Mutating an antibody against a DUF2795 domain

The target was a DUF2795 domain-containing protein from Gammaproteobacteria, or possibly one domain of it, with this sequence: MARGTEGDSPIEVGSYLKGIDYPANQDQLIEQAQRNGAGSEVLEIFKNLPNEQYRNMADVMKAYGDVR

Its site was a largely helical surface, with nonpolar side chains bordered by charged ones. The binder was an antibody Fv that started as: VH: EVQLVQSGAEVKKPGSSVKVSCKASGGSISSYAISWVRQAPGQGLEWMGVIFPSLGFLNYAQKFQGRVTITADESTSTAYMELSSLRSEDTAVYYCARAGDYFFGQDYWGQGTLVTVSS VL: NFMLTQPHSVSESPGKTVTISCTRSSGNIANDFVQWYQQRPGSAPTTVIYEDTKRPSGVPDRFSGSIDSSSNSASLTISGLKTEDEADYYCQSLDFIAGIGVFGGGTKLTVL

Backbone model:
């Protein structure tokens, strides 16, 4: 496996944004996830989201559900 | 504004099952977490489980594992919770709740469904 | 699994400040999100704090949430108490690893 055995649940992915200030764009999502210790599998999820301004956590998780 | 309307009160015998519905009006359920929470008379809130249809996520509290089934019908914007092998201590108000702007919280709550389990 | 312990009841006078504690028995509360819910008699709960410290639109800024990692606890603080604040209050902590939510036992707030 590219990142070993780590298969984060869809809900856990959002925990890597803890502490983020909204609104946030894609780059800010990636930066916050990096600060929270996200591995490359989780970072790739955020990289695949639309490059938009996200108003809150629910908008981010909805976008994740839409592309998943 | 989203409203969650639950099915009516039910009286059940021990050993039977109950299935409570939760219909979202003015919104969708497919892209949101739907949680089920119960409250026995005079008691606190007890989390039962969650479904998130578009993320393919479904989970139950360990206490209810094996007795609870949570489902969603996206075409009717309705979630369901079924609890089997009912006992008197399952007498409670059962709430559905949907996330909104803050994904990890419950923004919208149904009116509650009283389920009474008695012989 | 873990438990969240809240005081059974608290009381304070109008205009004063009250703090309701929520102590997590195991695991680190700072790693998960904490919500606070208000429930008036005969009504469904409503959210007053989400994601540890954030207020939903329409919730007054006299409601605040905080995390204390050293005591493994969360707190809801209500300043400028009003009689309308009299309600039951529940904390909730999500366990992202287990994918579950856990509620505290609830605290009855009386405004004398």
């Amino acid at each position: 496996m590219a990142r070993g055995t780590e298969g984060d649940s869809p809900i856990e992915v959002g925990s890597y944004l803890k502490g983020i200030d909204y609104p946030a764009n894609q780059d800010q999502l990636i930066e916050q996830a990096q600060r929270n210790g996200a591995g490359s599998e989780v970072l790739e999820i955020f990289k695949n989201l639309p490059n938009e301004q996200y108003r809150n956590m629910a908008d981010v998780m909805k976008a994740y559900g839409d592309v998943r | 504004e989203v409203q969650l309307v639950q099915s009516g009160a039910e009286v059940k015998k021990p050993g039977s099952s109950v299935k409570v519905s939760c219909k979202a009006s003015g919104g969708s359920i497919s892209s949101y977490a739907i949680s089920w929470v119960r409250q026995a008379p005079g008691q606190g809130l007890e989390w039962m489980g969650v479904i998130f249809p578009s993320l393919g996520f479904l989970n139950y509290a360990q206490k209810f594992q094996g007795r609870v089934t949570i489902t969603a019908d996206e075409s009717t914007s309705t979630a369901y919770m079924e609890l089997s092998s009912l006992r008197s201590e399952d007498t409670a108000v059962y709430y559905c709740a949907r996330a909104g702007d803050y994904f990890f919280g419950q923004d919208y709550w149904g009116q509650g469904t009283l389920v009474t389990v008695s012989s | 699994n873990f438990m969240l312990t809240q005081p059974h009841s608290v009381s304070e006078s109008p205009g004063k400040t009250v703090t309701i504690s929520c102590t997590r028995s195991s695991g680190n509360i700072a790693n998960d999100f904490v919500q606070w819910y208000q429930q008036r008699p005969g009504s469904a709960p409503t959210t007053v704090i989400y994601e540890d410290t954030k207020r939903p639109s329409g919730v007054p800024d006299r409601f605040s949430g905080s995390i204390d990692s050293s005591s493994n606890s969360a707190s809801l603080t209500i300043s400028g108490l009003k009689t309308e604040d009299e309600a039951d209050y529940y904390c909730q902590s999500l366990d992202f690893i287990a994918g579950i939510g856990v509620f505290g036992g609830g605290t009855k707030l009386t405004v004398l």

Residues are numbered sequentially along each chain. All structures and binding effects described here, however plausible, were computed rather than measured.

At the start, VH CDR-H3 covered target I11, M57, A58 and M61, while CDR-H2 reached target P10, Y64 and R68. VL CDR-L1 and CDR-L2 met target K18. This design was the first running best.

The first variant changed VH L to F at position 55 and G to E at position 100. The leucine had rested against target P10, Y64 and G65, with a backbone hydrogen bond to R68, while the glycine grazed A58. With these mutations, predicted binding stayed put, and neither was kept. The phenylalanine added side-chain contact with target M61 and R68, and the glutamate remained peripheral. The contacts did not explain why broader coverage brought no gain.

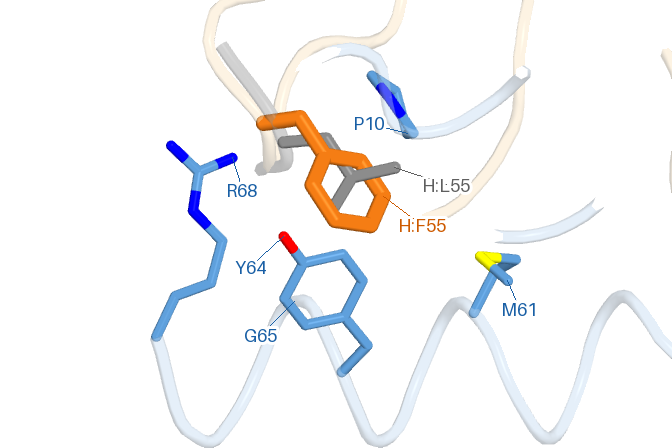
VH L to F at position 55, with the old side chain gray, the new one orange, and target P10, M61, Y64, G65 and R68 blue. Only one of the repeated predictions is pictured each time, with dashes for its possible hydrogen bonds; some don't hold up in repeat predictions, and the text doesn't count them.

Next came VL D to G at position 32 and D to I at position 52. Both aspartates had held target K18, the first through a backbone hydrogen bond and the second through a salt bridge. In silico, the pair lowered affinity and was dropped. The complex could not be modelled reliably, but losing the lysine's charge partner was a plausible cause.

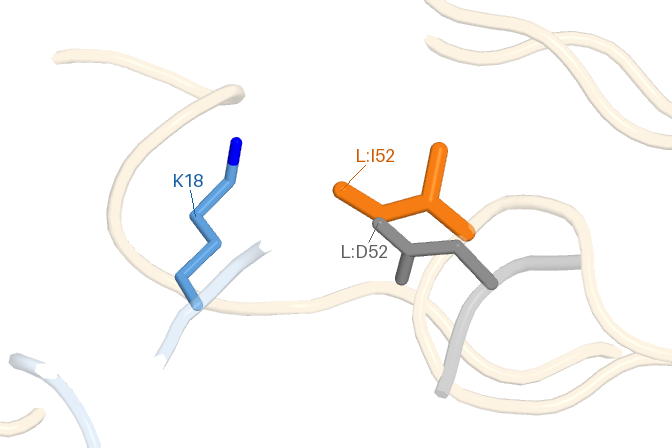
VL D to I at position 52, beside target K18.

Another variant combined VH G to R at position 100, near target A58, with VL D to E at position 32, whose backbone bonded to target K18. When these were introduced, the predicted complex was weaker, so the starting design stood. No dependable structure emerged. The longer side chains may have crowded their loops.

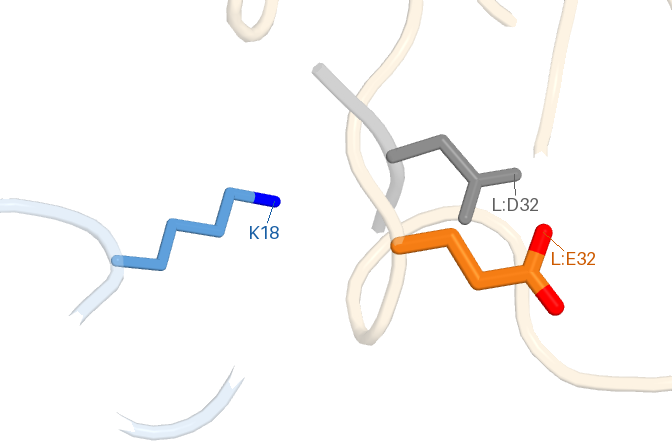
VL D to E at position 32, beside target K18.

VH S to T at position 54 was then paired with VH F to N at position 103. The serine had brushed target G65, and the phenylalanine had covered I11, M57, A58 and M61. In their presence, modelled binding appeared unaffected, and neither was retained. The asparagine made no lasting contact, but the antibody shifted, bringing VH Y32 onto target A58, VH F52 onto target M61, and VH D101 into a backbone bond with target M57. These gains may have offset the missing ring.

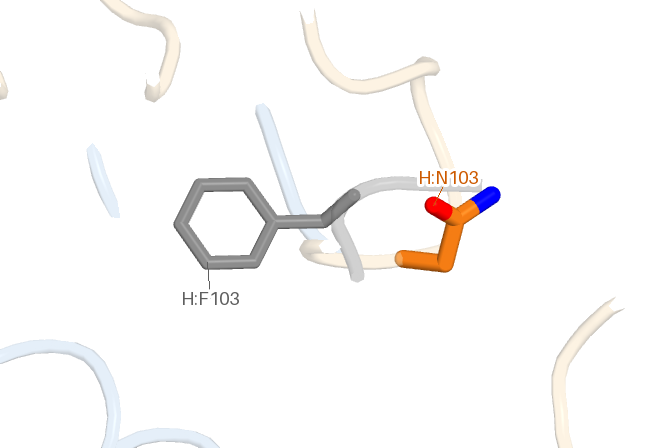
VH F to N at position 103, with the old binder laid onto the new pose.

VH F to I at position 103 came with VL F to M at position 33. The VH ring had covered that same nonpolar patch, and the VL ring lay against target K18 and M57. Computed binding held steady versus the running best, which stayed in place. The isoleucine retained target M57 and M61, and the methionine retained K18. VH Y32 and D101 again gained contacts, perhaps compensating.

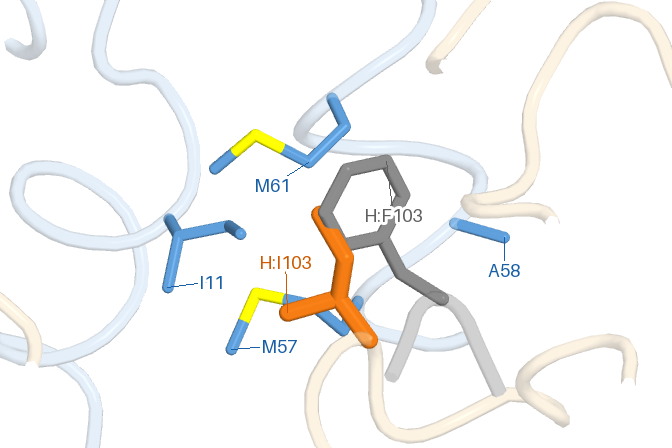
VH F to I at position 103, with target I11, M57, A58 and M61.

In CDR-L3, a variant changed VL I to S at position 97 and G to W at position 101. The isoleucine had skimmed target E12, and the glycine had no stable contact. There was reason to expect stronger binding, and this variant became the running best. The serine made no persistent contact, while the tryptophan settled against target I11. Burying more of that nonpolar side chain probably helped, although the mutations were not tested separately.

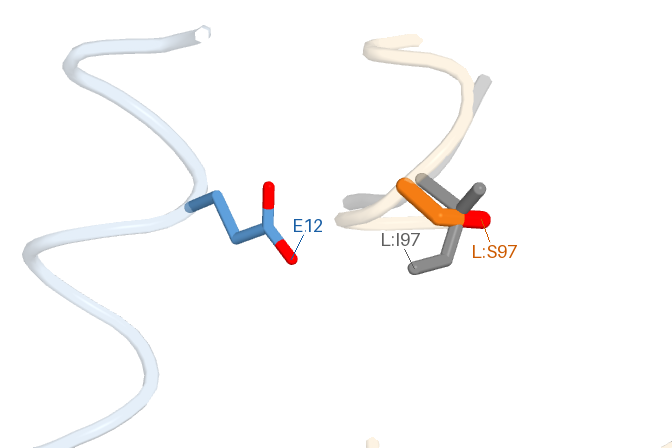
VL I to S at position 97, near target E12.

On this background came VH L to Q at position 55 and F to I at position 104. The leucine had touched target P10 and Y64 and bonded through its backbone to R68, while the phenylalanine lay over G14 and M57. Predicted binding went down sharply, and both mutations were discarded. No trustworthy pose was found. A polar amide and a smaller, branched side chain may have suited these nonpolar surfaces poorly.

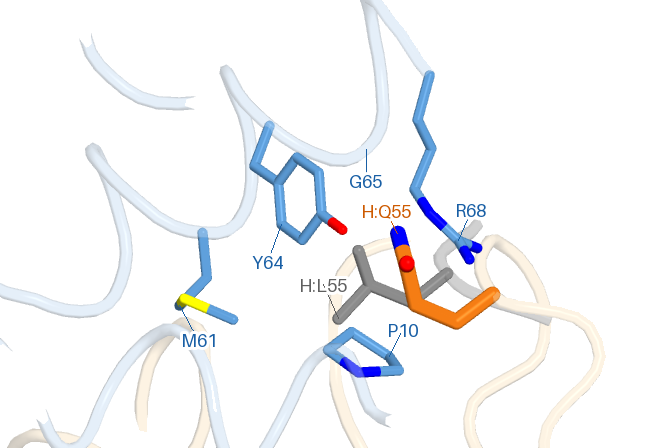
VH L to Q at position 55, laid onto the earlier pose with target P10, M61, Y64, G65 and R68.

VH F to R at position 103 was tried with VL F to M at position 33. The VH ring had contacted target I11, M57 and M61, and the VL ring K18 and M57. In silico, affinity fell steeply, and the pair was rejected. The arginine only grazed target M57, while the methionine kept K18. Since that methionine had been tolerated earlier, albeit on another background, the likelier culprit was a positive charge facing the nonpolar patch.

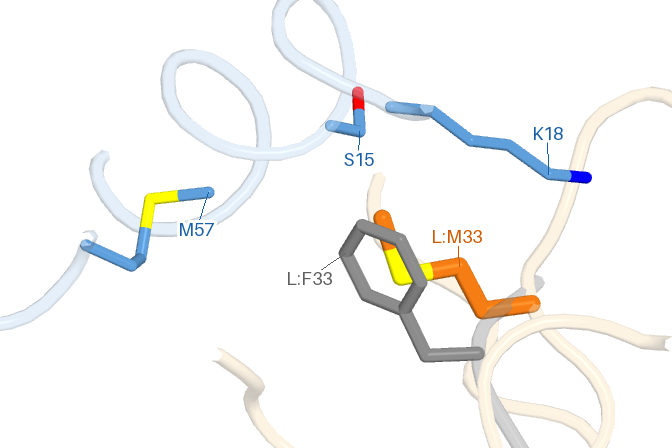
VL F to M at position 33, with target S15, K18 and M57.

The next variant made VH D to G at position 101 and VL F to I at position 33. The aspartate had leaned on target N56 and bonded backbone to backbone with A58, and the ring had met K18 and M57. The modelled complex was much weaker, leaving the running best unchanged. Its geometry was uncertain, but glycine may have loosened CDR-H3 while isoleucine offered target K18 less surface.

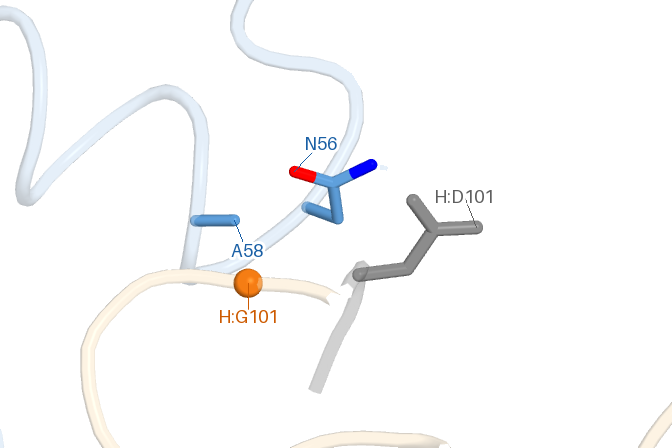
VH D to G at position 101, laid onto the earlier pose with target N56 and A58.

VH S to N at position 31 and F to T at position 57 followed. The serine had touched target K62, and the phenylalanine P10 and I11. With these present, predicted binding appeared diminished, and neither was kept. The asparagine still met target K62, but the threonine only brushed P10 and R68, suggesting that lost nonpolar coverage was the cost.

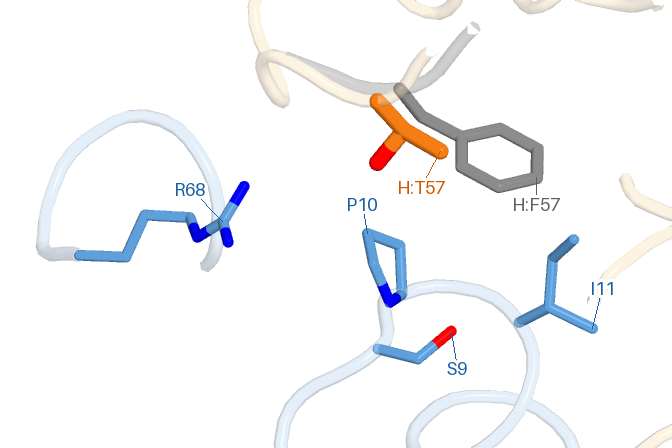
VH F to T at position 57, with target S9, P10, I11 and R68.

VH L to F at position 55 was then combined with VL F to W at position 33. The leucine had rested on target P10 and Y64, and the VL ring on K18 and M57. Computed binding improved over the running best, and both mutations were carried forward. VH F55 spread onto target M61, G65 and R68, while the tryptophan kept its predecessor's partners. VH F52 also gained target P10 and M61, and VH S54 formed a backbone hydrogen bond to target R68. The larger side chains plausibly filled the interface better, but VH F55 had brought no gain in its earlier pairing, so it could not take the credit alone.

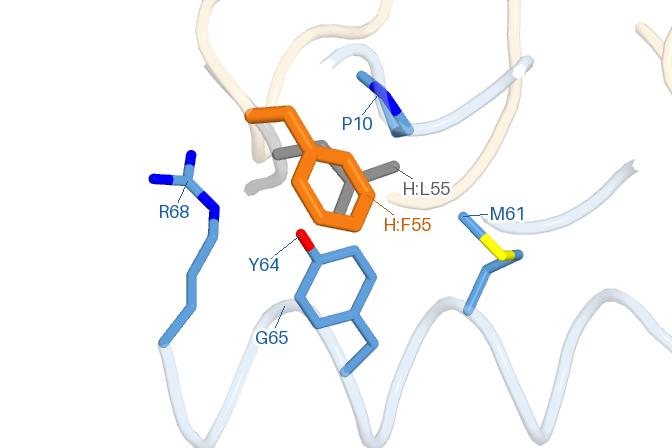
VH L to F at position 55, with target P10, M61, Y64, G65 and R68.

A further variant made VH F to L at position 55 and Y to F at position 102. The phenylalanine had spanned target P10, M61, Y64, G65 and R68, and the tyrosine touched Y22 and N56. Binding was expected to be neither stronger nor weaker, so the running best stood. The leucine covered less, and VH F102 merely skimmed target M57. However, the antibody shifted and brought VH F103 onto target M57, A58 and M61, possibly balancing the losses.

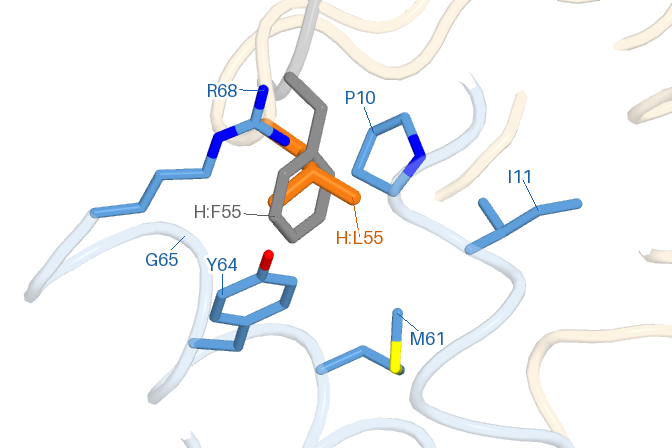
VH F to L at position 55, with target P10, I11, M61, Y64, G65 and R68.

VH Y to K at position 102 came with VL E to Q at position 51. The tyrosine had met target Y22 and N56, while the glutamate lay against K18 and hydrogen-bonded to the backbone of G19. Predicted binding dropped greatly, and the variant was set aside. No reliable pose emerged, but both mutations made the binder more positive, which probably suited this lysine-bearing site poorly.

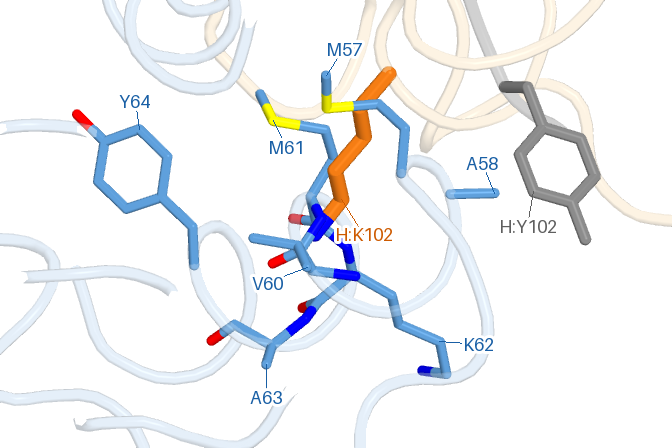
VH Y to K at position 102, laid onto the earlier pose with target residues including M57, A58, M61 and K62.

Next were VH Y to F at position 32 and F to L at position 55. The tyrosine had rested on target A58, and the phenylalanine on the patch around P10 and Y64. In silico, affinity was far lower, and neither was adopted. The antibody shifted, VH F32 had no stable contact, and the leucine covered less. VH F52 and S54 lost contacts too, although VH F103 gained some. Because the leucine had been tolerated in another pairing, the tyrosine's hydroxyl may have mattered, though no hydrogen bond to the target explained this.

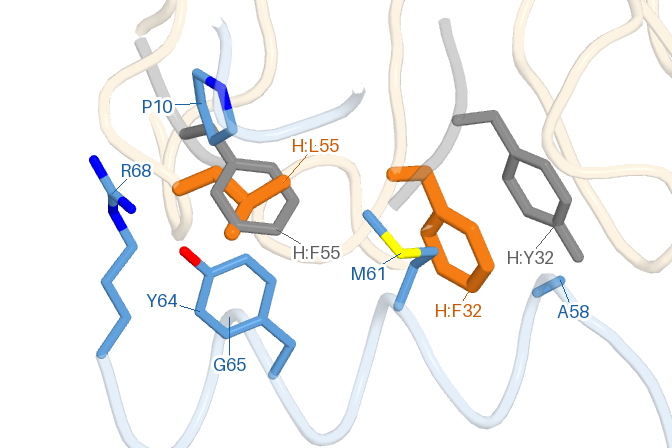
VH F to L at position 55 and Y to F at position 32, with target P10, A58, M61, Y64, G65 and R68.

Another variant changed VH F to L at position 52 and F to M at position 104. The first ring had contacted target P10, I11 and M61, and the second I11, G14, M57 and M61. Once these were introduced, the predicted complex was much weaker, and they were dropped. The leucine lost target M61, and the methionine retained only I11. The backbone bonds to target R68 also disappeared, suggesting that the rings together had helped seat the neighbouring residues.

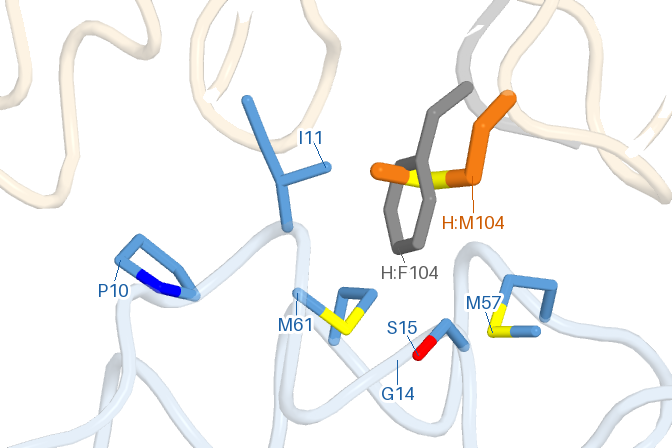
VH F to M at position 104, with target P10, I11, G14, S15, M57 and M61.

VH F to V at position 55 was paired with VH D to F at position 101. The ring had covered the patch around target P10 and Y64, while the aspartate touched N56 and A58 and bonded to the backbones of M57 and A58. In their presence, modelled binding appeared greatly diminished, and the pair was rejected. The antibody could not be placed with confidence. Valine may have been too short, and phenylalanine too bulky for the close backbone approach.

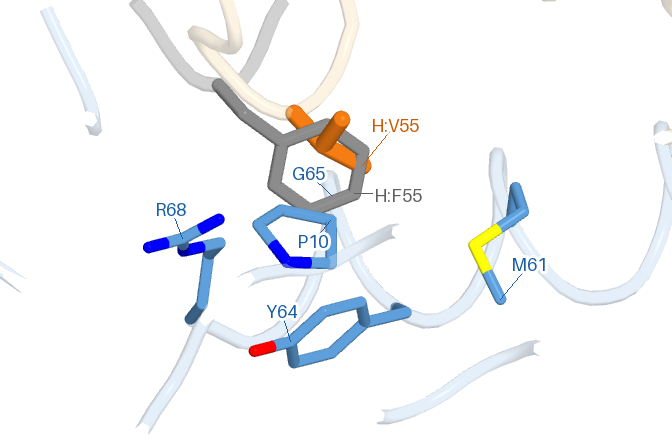
VH F to V at position 55, with target P10, M61, Y64, G65 and R68.

VH D to L at position 101 was tried with VL L to V at position 94. The aspartate had held target N56 through A58, and the VL leucine touched target I11. Computed binding deteriorated markedly versus the running best, and neither was kept. Both new residues only grazed their former partners, the backbone bonds vanished, and VH Y102 left target Y22 and N56 as the antibody shifted. The aspartate may have supported the loop shape those contacts required.

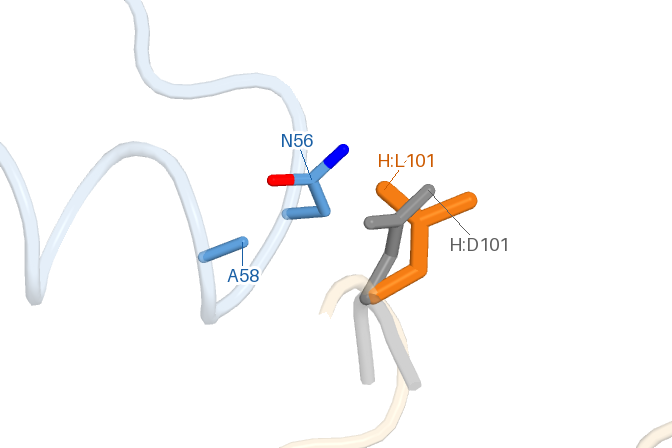
VH D to L at position 101, with target N56 and A58.

The best design overall carried VH L to F at position 55, together with VL F to W at position 33, I to S at position 97 and G to W at position 101. It was predicted to bind far better than the start, with moderate confidence in its modelled interface. Its sequence was: VH: EVQLVQSGAEVKKPGSSVKVSCKASGGSISSYAISWVRQAPGQGLEWMGVIFPSFGFLNYAQKFQGRVTITADESTSTAYMELSSLRSEDTAVYYCARAGDYFFGQDYWGQGTLVTVSS VL: NFMLTQPHSVSESPGKTVTISCTRSSGNIANDWVQWYQQRPGSAPTTVIYEDTKRPSGVPDRFSGSIDSSSNSASLTISGLKTEDEADYYCQSLDFSAGIWVFGGGTKLTVL

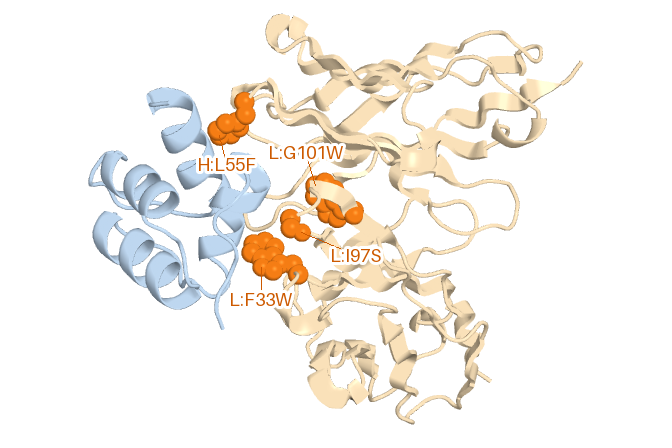
The whole final complex, with the target pale blue, the binder pale orange, and side chains that differ from the start as orange spheres.

The predictions favored broad aromatic coverage of target P10, I11, M57 and M61, supplied by VH F52, F55, F57 and F104 and by VL W33 and W101. They also favored keeping acidic VL E51 and D52 beside target K18, VH D101 against the backbone of target M57 and A58, and VH Y32 beside that alanine. VH position 103 tolerated smaller neutral residues, and VH position 102 tolerated phenylalanine. Because mutations came in pairs, these preferences remained inferences. The changes to avoid were added positive charge, loss of the acidic anchors, and smaller or more polar replacements for the rings at VH positions 52, 57 and 104.